Editing an antibody Fv against a Sphingobacterium DUF4298 protein

A tryptophan, the bulkiest side chain at the site, sits on a mostly helical surface among tyrosines, small hydrophobes and charged residues. That surface belongs to the target, a DUF4298 domain-containing protein from Sphingobacterium, possibly just one domain of it.

Target sequence: MKERIDNIIKMEDHLNKLQELVTEVEKMREKWAGAQIDFQELISYYNSSVWRDDVEAYDQGTIPSDVRCGVLSEDAIYNLIVEQHSLAIQLIKTAANILDN

Starting Fv: VH: EVQLVESGGGLIQPGGSLRLSCVVSGFTVSSYMMSWIRQAPGKGLEWVSVILSSGYTNYADSVKGRFTISRDSSQNTLYLQMNSLRAEDTAVYYCARLHRRTLAWGQGTLVTVSS VL: DIQMTQSPSPLSASVGDRVTITCQASQDVMQFLNWYQQKPGKAPKLLIHDATSLHAGVPSRFSGSGSGTDFTFTISSLQPEDIATYYCQQPLLPPFTFGGGTKVEIK

Structure prediction before any mutation:
């Protein structure tokens, strides 16, 4: 009887933890999916002559010092593109593993 | 000045194991995407493995399951653990840093897999 | 994996000739295409990055064009020191694959 109750408590804890994780993943998935329009705009900027011109302006010191210019760094946009693609692949693999049960 | 120095190459029998090292200077190994690239004698360049700054790793299909890329920030060193070596793994192995979408290369270390 | 297909391989030309090498990616790599030169016994050297941008110190006879999936590398007037193997490479998506290489020889 005590072993039965201990196992029920353990399984209840597993259930609650997994329910919370599924809810959190859906919230993040929705935010991420909604951000894809912004991501495409960022890619378009990076591929444009405008980004190159803005980098030149930054290098010449003509951009006010209180403007955050992390987007003009050599690799910031590029690293995001690569990391997002890598994460998408990992998520596909994770989903495939879940469905293979 | 950016420098990448490979070591650990040599002659090994098929089925053997070897660990390559790449000591880097002028940058922190964990701050950049790092790769191993190989070139068989008289052949083209083949990308082998990458480790991203996040720690995500990827491998060419030809080495997946046999090779492991890793790094040690305290020693500023990139590693390639090569297990179950085959004759087709014979190549010069280059360590490379990916920065500004381009590679900075070491001079390579030769791995020969032969009976 | 993104396959990178180079042509021709090999290539023979005379000093002063215009040399053209093509590279085709199996999927869109935007502007993320590099060209490397490799001489025997040496590590590859970067010539062109971002498809069209000449690396510092590289002679102006070298140029690149294209975007997306189709790219071209050109030597406007081949010199004896340009004997080498040339590789395209996409640095966008792991694995960061190379073309098969184009060995350029002087007739």
């Amino acid at each position: 009887m005590k072993e039965r109750i201990d196992n029920i408590i353990k399984m209840e804890d597993h259930l609650n933890k997994l329910q919370e994780l599924v809810t959190e993943v859906e919230k993040m998935r929705e935010k991420w999916a909604g951000a894809q329009i912004d991501f495409q705009e960022l890619i378009s900027y990076y591929n444009s002559s405008v980004w190159r011109d803005d980098v030149e302006a930054y290098d010449q010191g003509t951009i006010p010092s209180d403007v955050r210019c992390g987007v003009l760094s050599e690799d910031a946009i590029y690293n995001l593109i690569v990391e997002q693609h890598s994460l998408a692949i990992q998520l596909i693999k994770t989903a495939a593993n879940i469905l293979d049960n | 000045e950016v420098q990448l120095v490979e070591s650990g190459g040599g002659l090994i029998q098929p089925g053997g194991s070897l660990r390559l090292s790449c000591v880097v200077s002028g940058f922190t190994v964990s701050s950049y995407m790092m790769s191993w690239i190989r070139q068989a004698p008289g052949k083209g360049l083949e990308w082998v493995s990458v480790i991203l700054s996040s720690g995500y790793t990827n491998y060419a299909d030809s080495v997946k399951g046999r090779f492991t890329i890793s790094r040690d920030s305290s020693q500023n060193t990139l590693y390639l653990q090569m297990n179950s070596l085959r004759a087709e793994d014979t190549a010069v192995y280059y360590c490379a840093r990916l920065h500004r979408r381009t590679l900075a290369w070491g001079q390579g270390t030769l791995v020969t897999v032969s009976s | 994996d993104i396959q990178m297909t180079q042509s021709p391989s090999p290539l023979s030309a005379s000093v002063g000739d215009r040399v053209t090498i093509t590279c085709q990616a199996s999927q869109d790599v935007m502007q993320f295409l590099n060209w490397y030169q490799q001489k025997p016994g040496k590590a590859p050297k970067l010539l062109i990055h971002d498809a069209t941008s000449l690396h510092a110190g590289v002679p102006s006879r070298f140029s690149g064009s294209g975007s997306g999936t189709d790219f071209t590398f050109t030597i406007s007037s081949l010199q004896p020191e340009d004997i080498a193997t040339y590789y395209c490479q996409q640095p966008l998506l792991p694995p960061f694959t190379f073309g098969g290489g184009t060995k350029v020889e002087i007739k």

Every structure and binding outcome here was computed, and none was checked by experiment. HC and LC mark the binder's heavy and light chains, each numbered sequentially instead of by an antibody scheme; residues with neither label are the target's. Each mutant was built on and compared with the reference, the best design up to that point.

1. Predicted affinity following HC Leu52 to Phe, in CDR-H2, turned out lower. Neither the starting design nor the mutant could be placed reliably on the target, so no contacts explained the cost of the larger ring. HC Leu52 stayed.

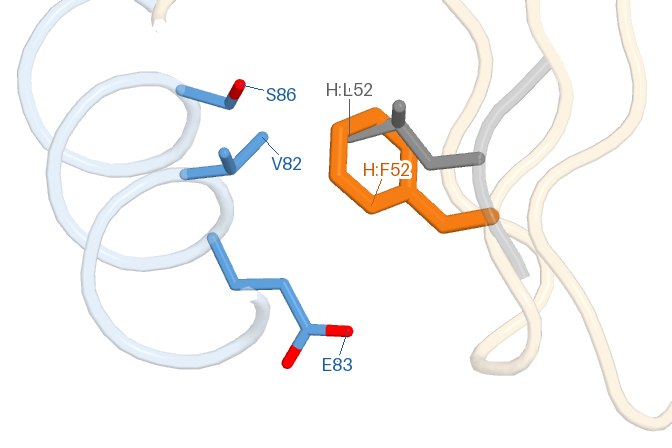
HC Leu52 to Phe near Val82, Glu83 and Ser86, with the old side chain gray, the new one orange and target residues blue. Here and below, any dashes link polar atoms that lie close in one sampled model; a bond that most other predictions lack is treated as absent in the text.

2. With LC Phe96 to Leu, in CDR-L3, the modelled complex seemed more tightly bound. The Fv now had a credible pose, in which the leucine only grazed Tyr78. So light a contact hardly explained the gain, but this mutant became the reference.

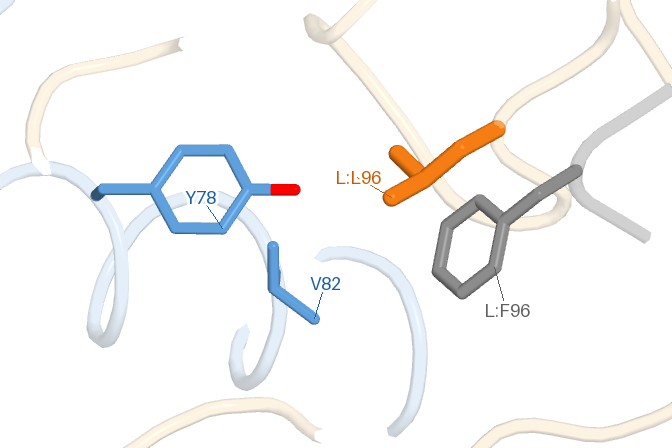
LC Phe96 to Leu, with Tyr78 and Val82.

3. Where HC Arg100 to Asp and HC Arg101 to Ser were made together, in CDR-H3, predicted affinity fell steeply. HC Arg100 had lain against Trp51 and Val55, formed a salt bridge with Asp59, and hydrogen-bonded to Asp75 and the Leu72 backbone. HC Arg101 had rested on Tyr46 and Trp51 and bonded to the Tyr46 backbone, despite the like charge of Arg52 nearby. The rejected mutant had no dependable pose. Shortening both side chains and bringing an acid toward Asp59 plausibly hurt, though the blame could not be divided.

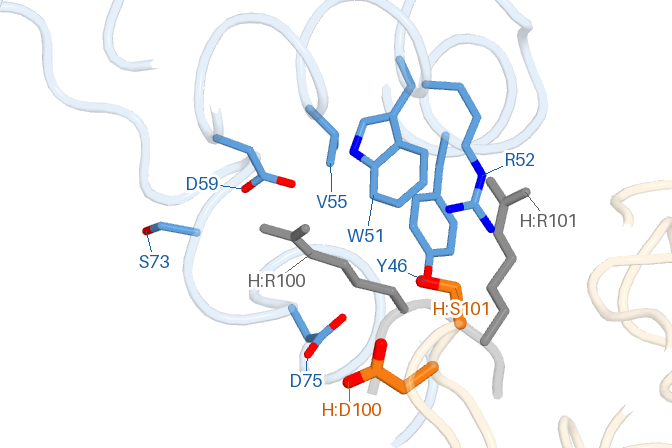
HC Arg100 to Asp and HC Arg101 to Ser, laid onto the earlier pose, with Tyr46, Trp51, Val55 and Asp59.

4. The mutant with HC His99 to Arg (CDR-H3) and LC Leu93 to Asn (CDR-L3) was predicted to bind less strongly than the reference. The histidine had packed against and hydrogen-bonded to Asp75, in a target loop, while the leucine had leaned on His85. The pose became uncertain, and either a poorly fitting arginine or the loss of a nonpolar contact could have been responsible. Neither edit was kept.

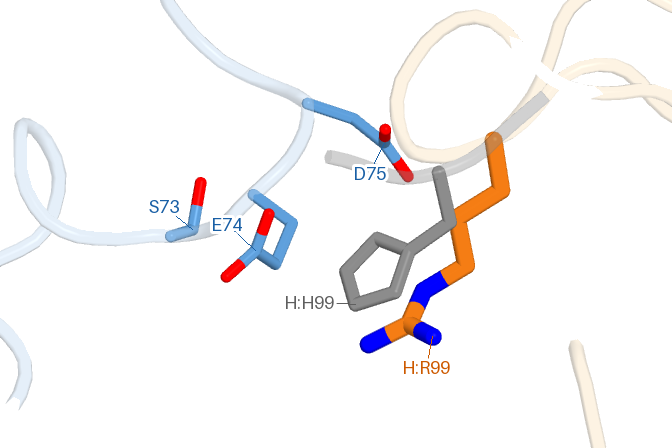
HC His99 to Arg, with Ser73, Glu74 and Asp75.

5. Versus the reference, the HC Arg100 to Lys mutant was predicted to be the weaker binder. It kept the positive charge yet had no reliable pose, so charge alone apparently did not suffice. Arginine's flat guanidinium can donate hydrogen bonds in several directions, which probably let it serve both Asp59 and the Leu72 backbone. The arginine stayed.

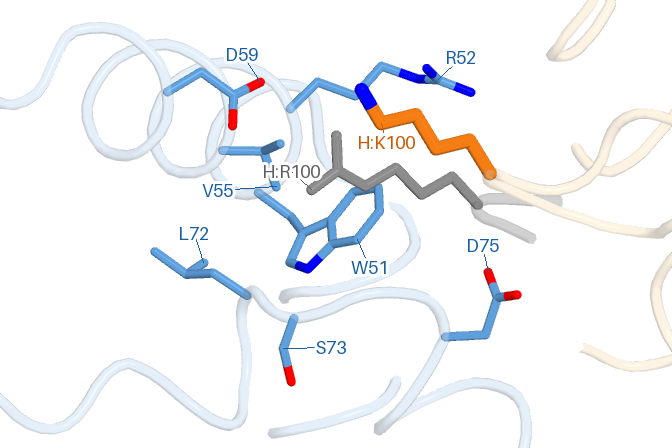
HC Arg100 to Lys, with Trp51, Val55, Asp59 and Leu72.

6. According to the model, HC Tyr32 to Ser (CDR-H1) together with HC Arg100 to Asn decreased binding. The tyrosine had only brushed Asp75, whereas asparagine lacked the reach and charge to replace the arginine's salt bridge. That made HC position 100 the likelier culprit, although the edits were not separated and the mutant's placement was uncertain. Both were dropped.

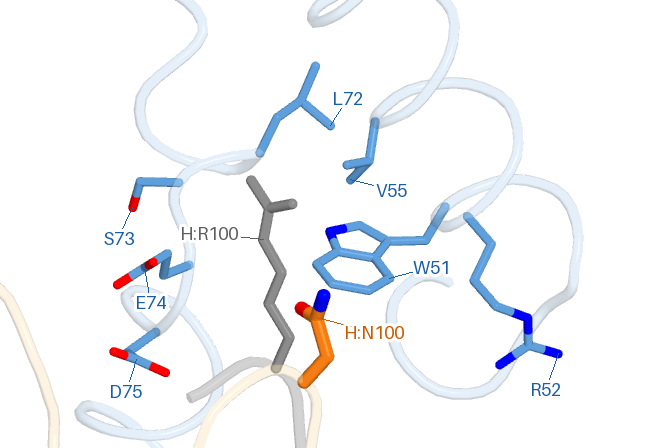
HC Arg100 to Asn, with Trp51, Val55, Leu72 and Asp75.

7. Computed affinity after LC Phe32 to Leu, in CDR-L1, came out lower. The phenylalanine had packed against Tyr46, and the mutant found no convincing pose. Leucine is also hydrophobic, so the broad aromatic face may have been what mattered. The reference stood.

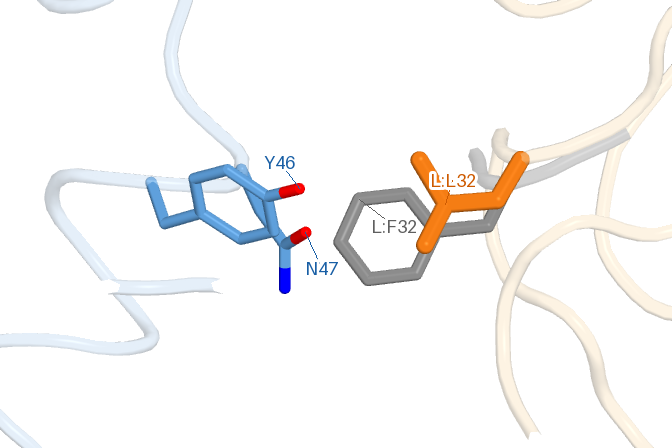
LC Phe32 to Leu, with Tyr46 and Asn47.

8. With HC Met33 to Thr, in CDR-H1, the predicted complex seemed more tightly bound. Methionine had packed on Tyr78, while threonine only skimmed Tyr78 and Asn79, and HC Tyr56 gained packing against Val82. The shorter side chain may have let neighbouring CDR-H2 settle onto the helix. This became the reference.

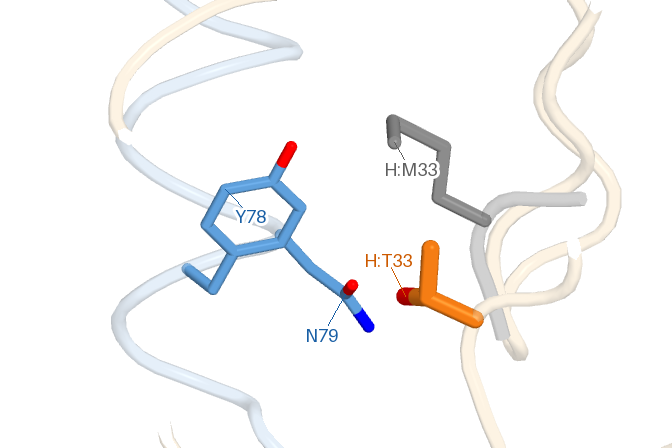
HC Met33 to Thr, with Tyr78 and Asn79.

9. Where HC Leu103 to Met (CDR-H3) and LC Gln31 to Asn (CDR-L1) were combined, predicted affinity climbed. Neither residue at HC position 103 held a steady target contact. LC Gln31 had just grazed Asn47, but the shorter asparagine hydrogen-bonded with it through side-chain and backbone groups. HC His99 also gained packing on Asp75, while LC Phe32 lost its packing on Asn47. The new bonds offered a plausible explanation, without proving which edit helped. Both were carried forward.

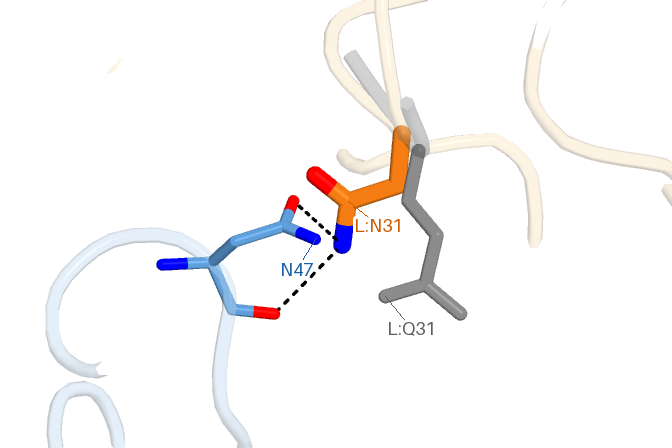
LC Gln31 to Asn, with Asn47.

10. The mutant with LC Ser53 to Ile (CDR-L2) and LC Pro91 to Val (CDR-L3) was predicted to bind more strongly than the reference. Isoleucine lightly met Arg52, where serine had made no lasting contact, and valine brushed Tyr78 just as proline had. LC Phe32 regained its packing on Asn47. These small shifts did not clearly explain the gain or single out either edit. The pair became the new reference.

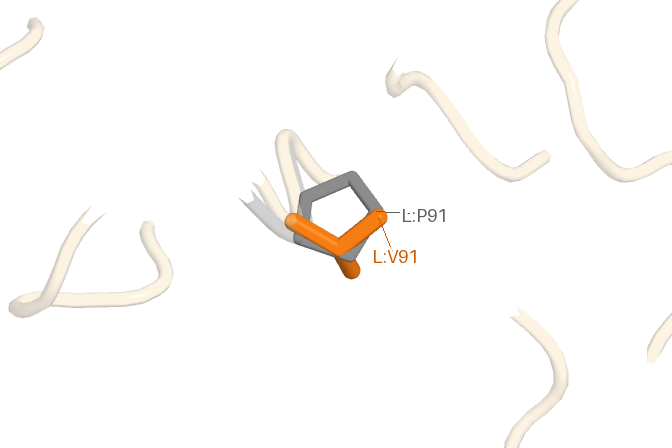
LC Pro91 to Val, with no target residue close enough to be drawn.

11. Against that reference, the LC Asp50 to Pro mutant, altered in CDR-L2, was predicted to be a much weaker binder. A salt bridge with Arg52 gave way to a glancing contact. HC Leu98 also came off Tyr78 and HC His99 off Asp75, although HC Tyr32 picked up Glu74 and HC Thr33 bonded to Asp75. Losing the countercharge, perhaps along with proline's backbone constraint, seemed to disturb the wider interface. The aspartate stayed.

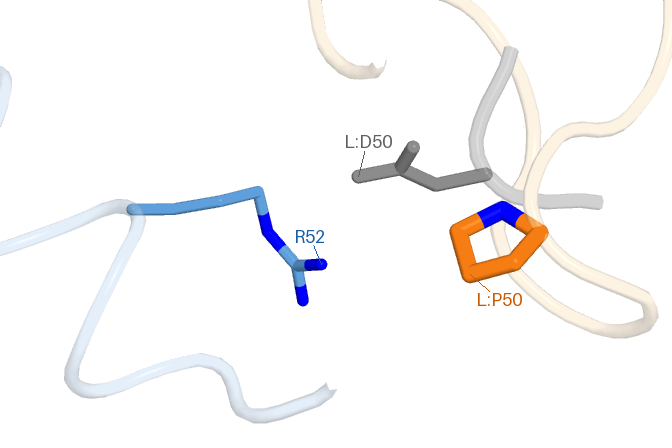
LC Asp50 to Pro, with Arg52.

12. In the model, HC Tyr56 to Phe (CDR-H2) plus HC His99 to Gly decreased binding. Phenylalanine preserved the packing on Val82, Glu83 and Ser86, but glycine gave up the histidine's hold on Asp75 and merely grazed Glu74. Contacts shifted around HC Thr33, HC Leu98 and HC Arg100 too. Suspicion fell on the glycine, and the pair was discarded.

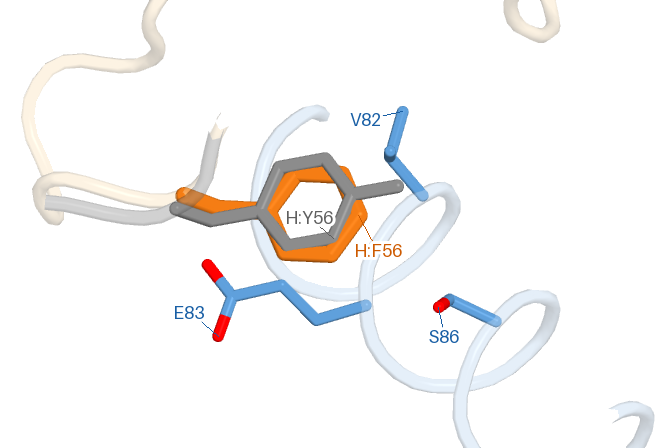
HC Tyr56 to Phe, with Val82, Glu83 and Ser86.

13. Predicted affinity following HC Tyr56 to Phe alone turned out about the same. The ring still covered Val82, Glu83 and Ser86, suggesting that the hydroxyl added little. The reference kept its tyrosine.

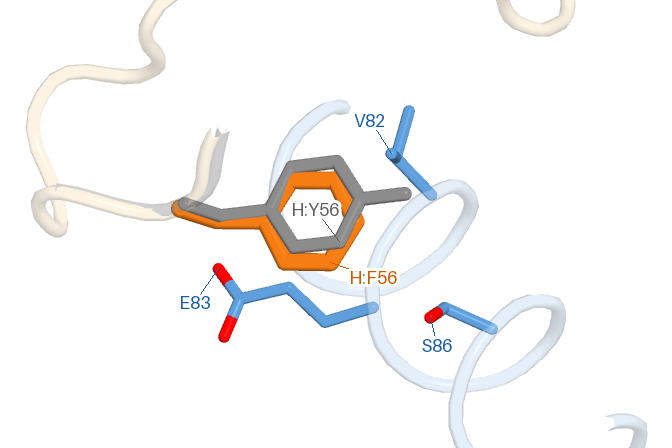
HC Tyr56 to Phe as a single edit, with Val82, Glu83 and Ser86.

14. With HC His99 to Gly alone, the modelled complex seemed more loosely bound, enough to account for mutant 12. Glycine again traded Asp75 for a faint touch on Glu74. HC Leu98 left Tyr78, and HC Arg100 lost Val55 and its backbone bond to Arg52. New hydrogen bonds from HC Thr33 to Asp75 and from HC Arg100 to the Tyr46 backbone evidently did not compensate. The histidine, which probably also steadied CDR-H3, was retained.

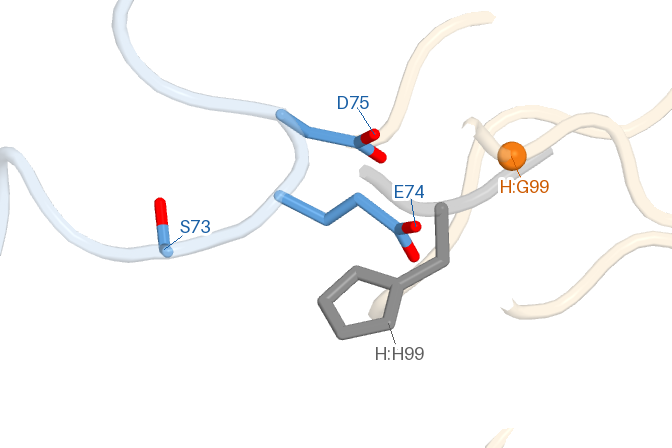
HC His99 to Gly, with Ser73, Glu74 and Asp75.

15. Where HC Tyr56 to Phe was paired with HC Arg101 to Met, predicted affinity slipped. The phenylalanine packed as before and had been neutral alone, which implicated the methionine. It kept Trp51 and removed the like charge beside Arg52, but lost the packing and backbone bond at Tyr46. HC Leu98, HC His99 and HC Arg100 also lost packing, despite new bonds from HC Thr33 to Asp75 and HC His99 to Glu74. Arginine's contacts apparently outweighed any repulsion, and the reference stood.

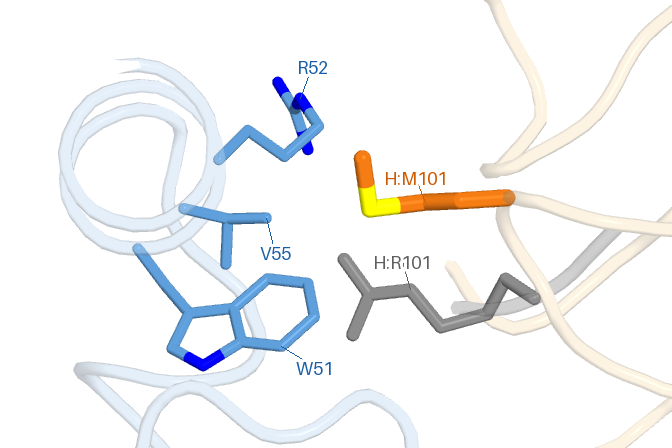
HC Arg101 to Met, with the old binder laid onto the new pose beside Trp51, Arg52 and Val55.

16. The HC Ser53 to Arg mutant, in CDR-H2, was predicted to bind less strongly than the reference. Serine had hydrogen-bonded to Asn79. Arginine bonded there through its backbone and added packing and a salt bridge with Glu74, but HC Leu52 came away from Tyr78. The new ion pair may not have repaid the disturbed fit, and the serine stayed.

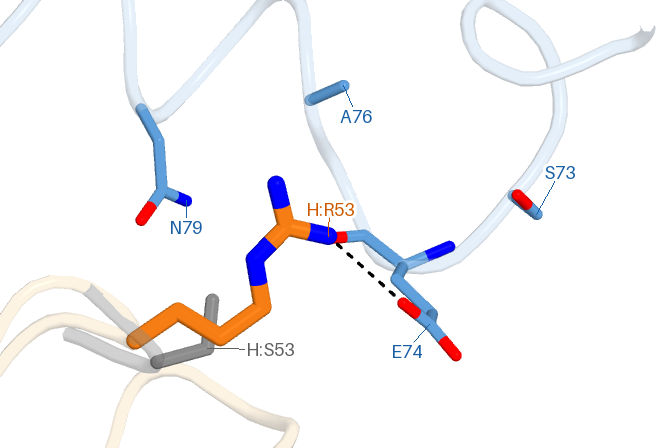
HC Ser53 to Arg, with Glu74 and Asn79.

17. Versus the reference, the LC Leu96 to Trp mutant was predicted to be about an equally good binder. Where leucine had grazed Tyr78, tryptophan packed on it and hydrogen-bonded to it, and the backbones of LC Val91 and LC Leu92 bonded to it too. However, LC Met30 and LC Phe32 lost Asn47, and HC Arg100 lost its backbone bond to Arg52. Gains and losses seemed to cancel, so leucine remained. Since tryptophan was tolerated, size alone could not explain why leucine had beaten phenylalanine.

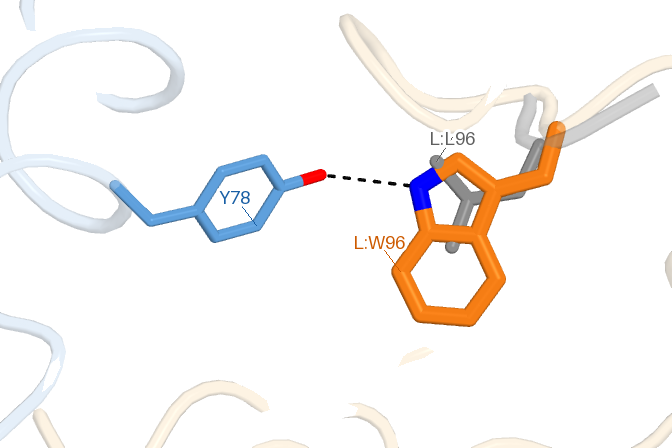
LC Leu96 to Trp, with Tyr78.

18. According to the model, HC Tyr56 to Gly decreased binding. Without a side chain, the position lost its packing on Val82, Glu83 and Ser86 and made no steady contact. Given that phenylalanine had been tolerated, the ring looked like the useful part. The edit was dropped.

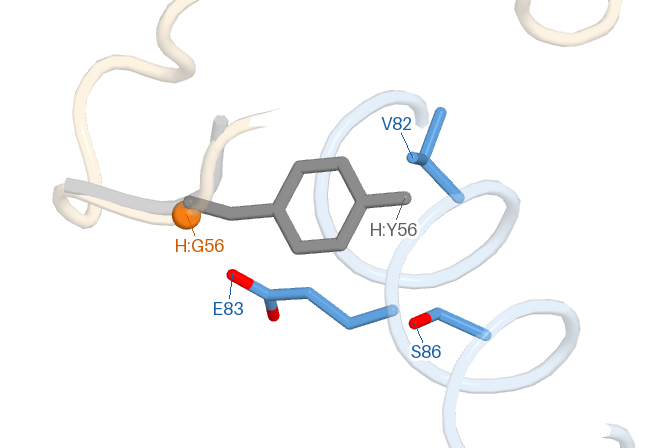
HC Tyr56 to Gly, with Val82, Glu83 and Ser86.

The best design overall was mutant 10, carrying HC Thr33 and HC Met103 with LC Asn31, LC Ile53, LC Val91 and LC Leu96. It was predicted to bind far better than the start, though its modelled interface was only moderately confident.

Final Fv: VH: EVQLVESGGGLIQPGGSLRLSCVVSGFTVSSYTMSWIRQAPGKGLEWVSVILSSGYTNYADSVKGRFTISRDSSQNTLYLQMNSLRAEDTAVYYCARLHRRTMAWGQGTLVTVSS VL: DIQMTQSPSPLSASVGDRVTITCQASQDVMNFLNWYQQKPGKAPKLLIHDATILHAGVPSRFSGSGSGTDFTFTISSLQPEDIATYYCQQVLLPPLTFGGGTKVEIK

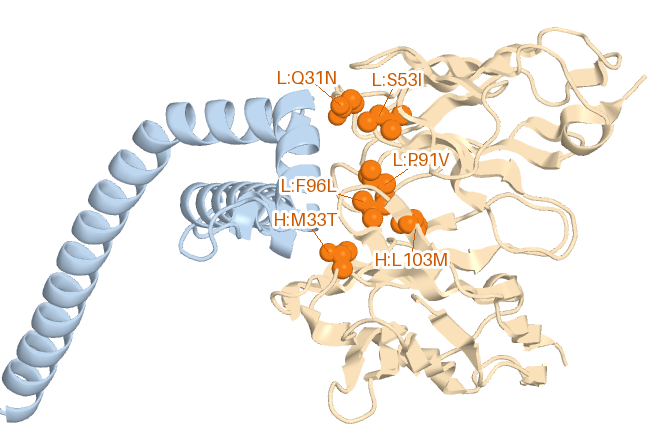
The whole final complex, with the target pale blue, the binder pale orange and side chains that differ from the start as orange spheres.

For this target, the predictions favored a CDR-H3 with histidine at HC 99 against Asp75, arginine at HC 100 spanning Trp51, Val55 and Asp59, and arginine at HC 101 on Tyr46 and Trp51. They favored an acid at LC 50 opposite Arg52, an aromatic ring at LC 32 on Tyr46, and either tyrosine or phenylalanine at HC 56 over Val82, Glu83 and Ser86. Around Tyr78 and Asn79, they preferred the modest side chains of HC Thr33, HC Leu52 and HC Ser53. A short amide at LC 31 appeared to suit Asn47, though it was only tried alongside another edit. The changes to avoid were replacing the CDR-H3 arginines, even with lysine at HC 100, removing the acid facing Arg52, cutting HC 56 or HC 99 down to glycine, and adding bulk at HC 52 or HC 53.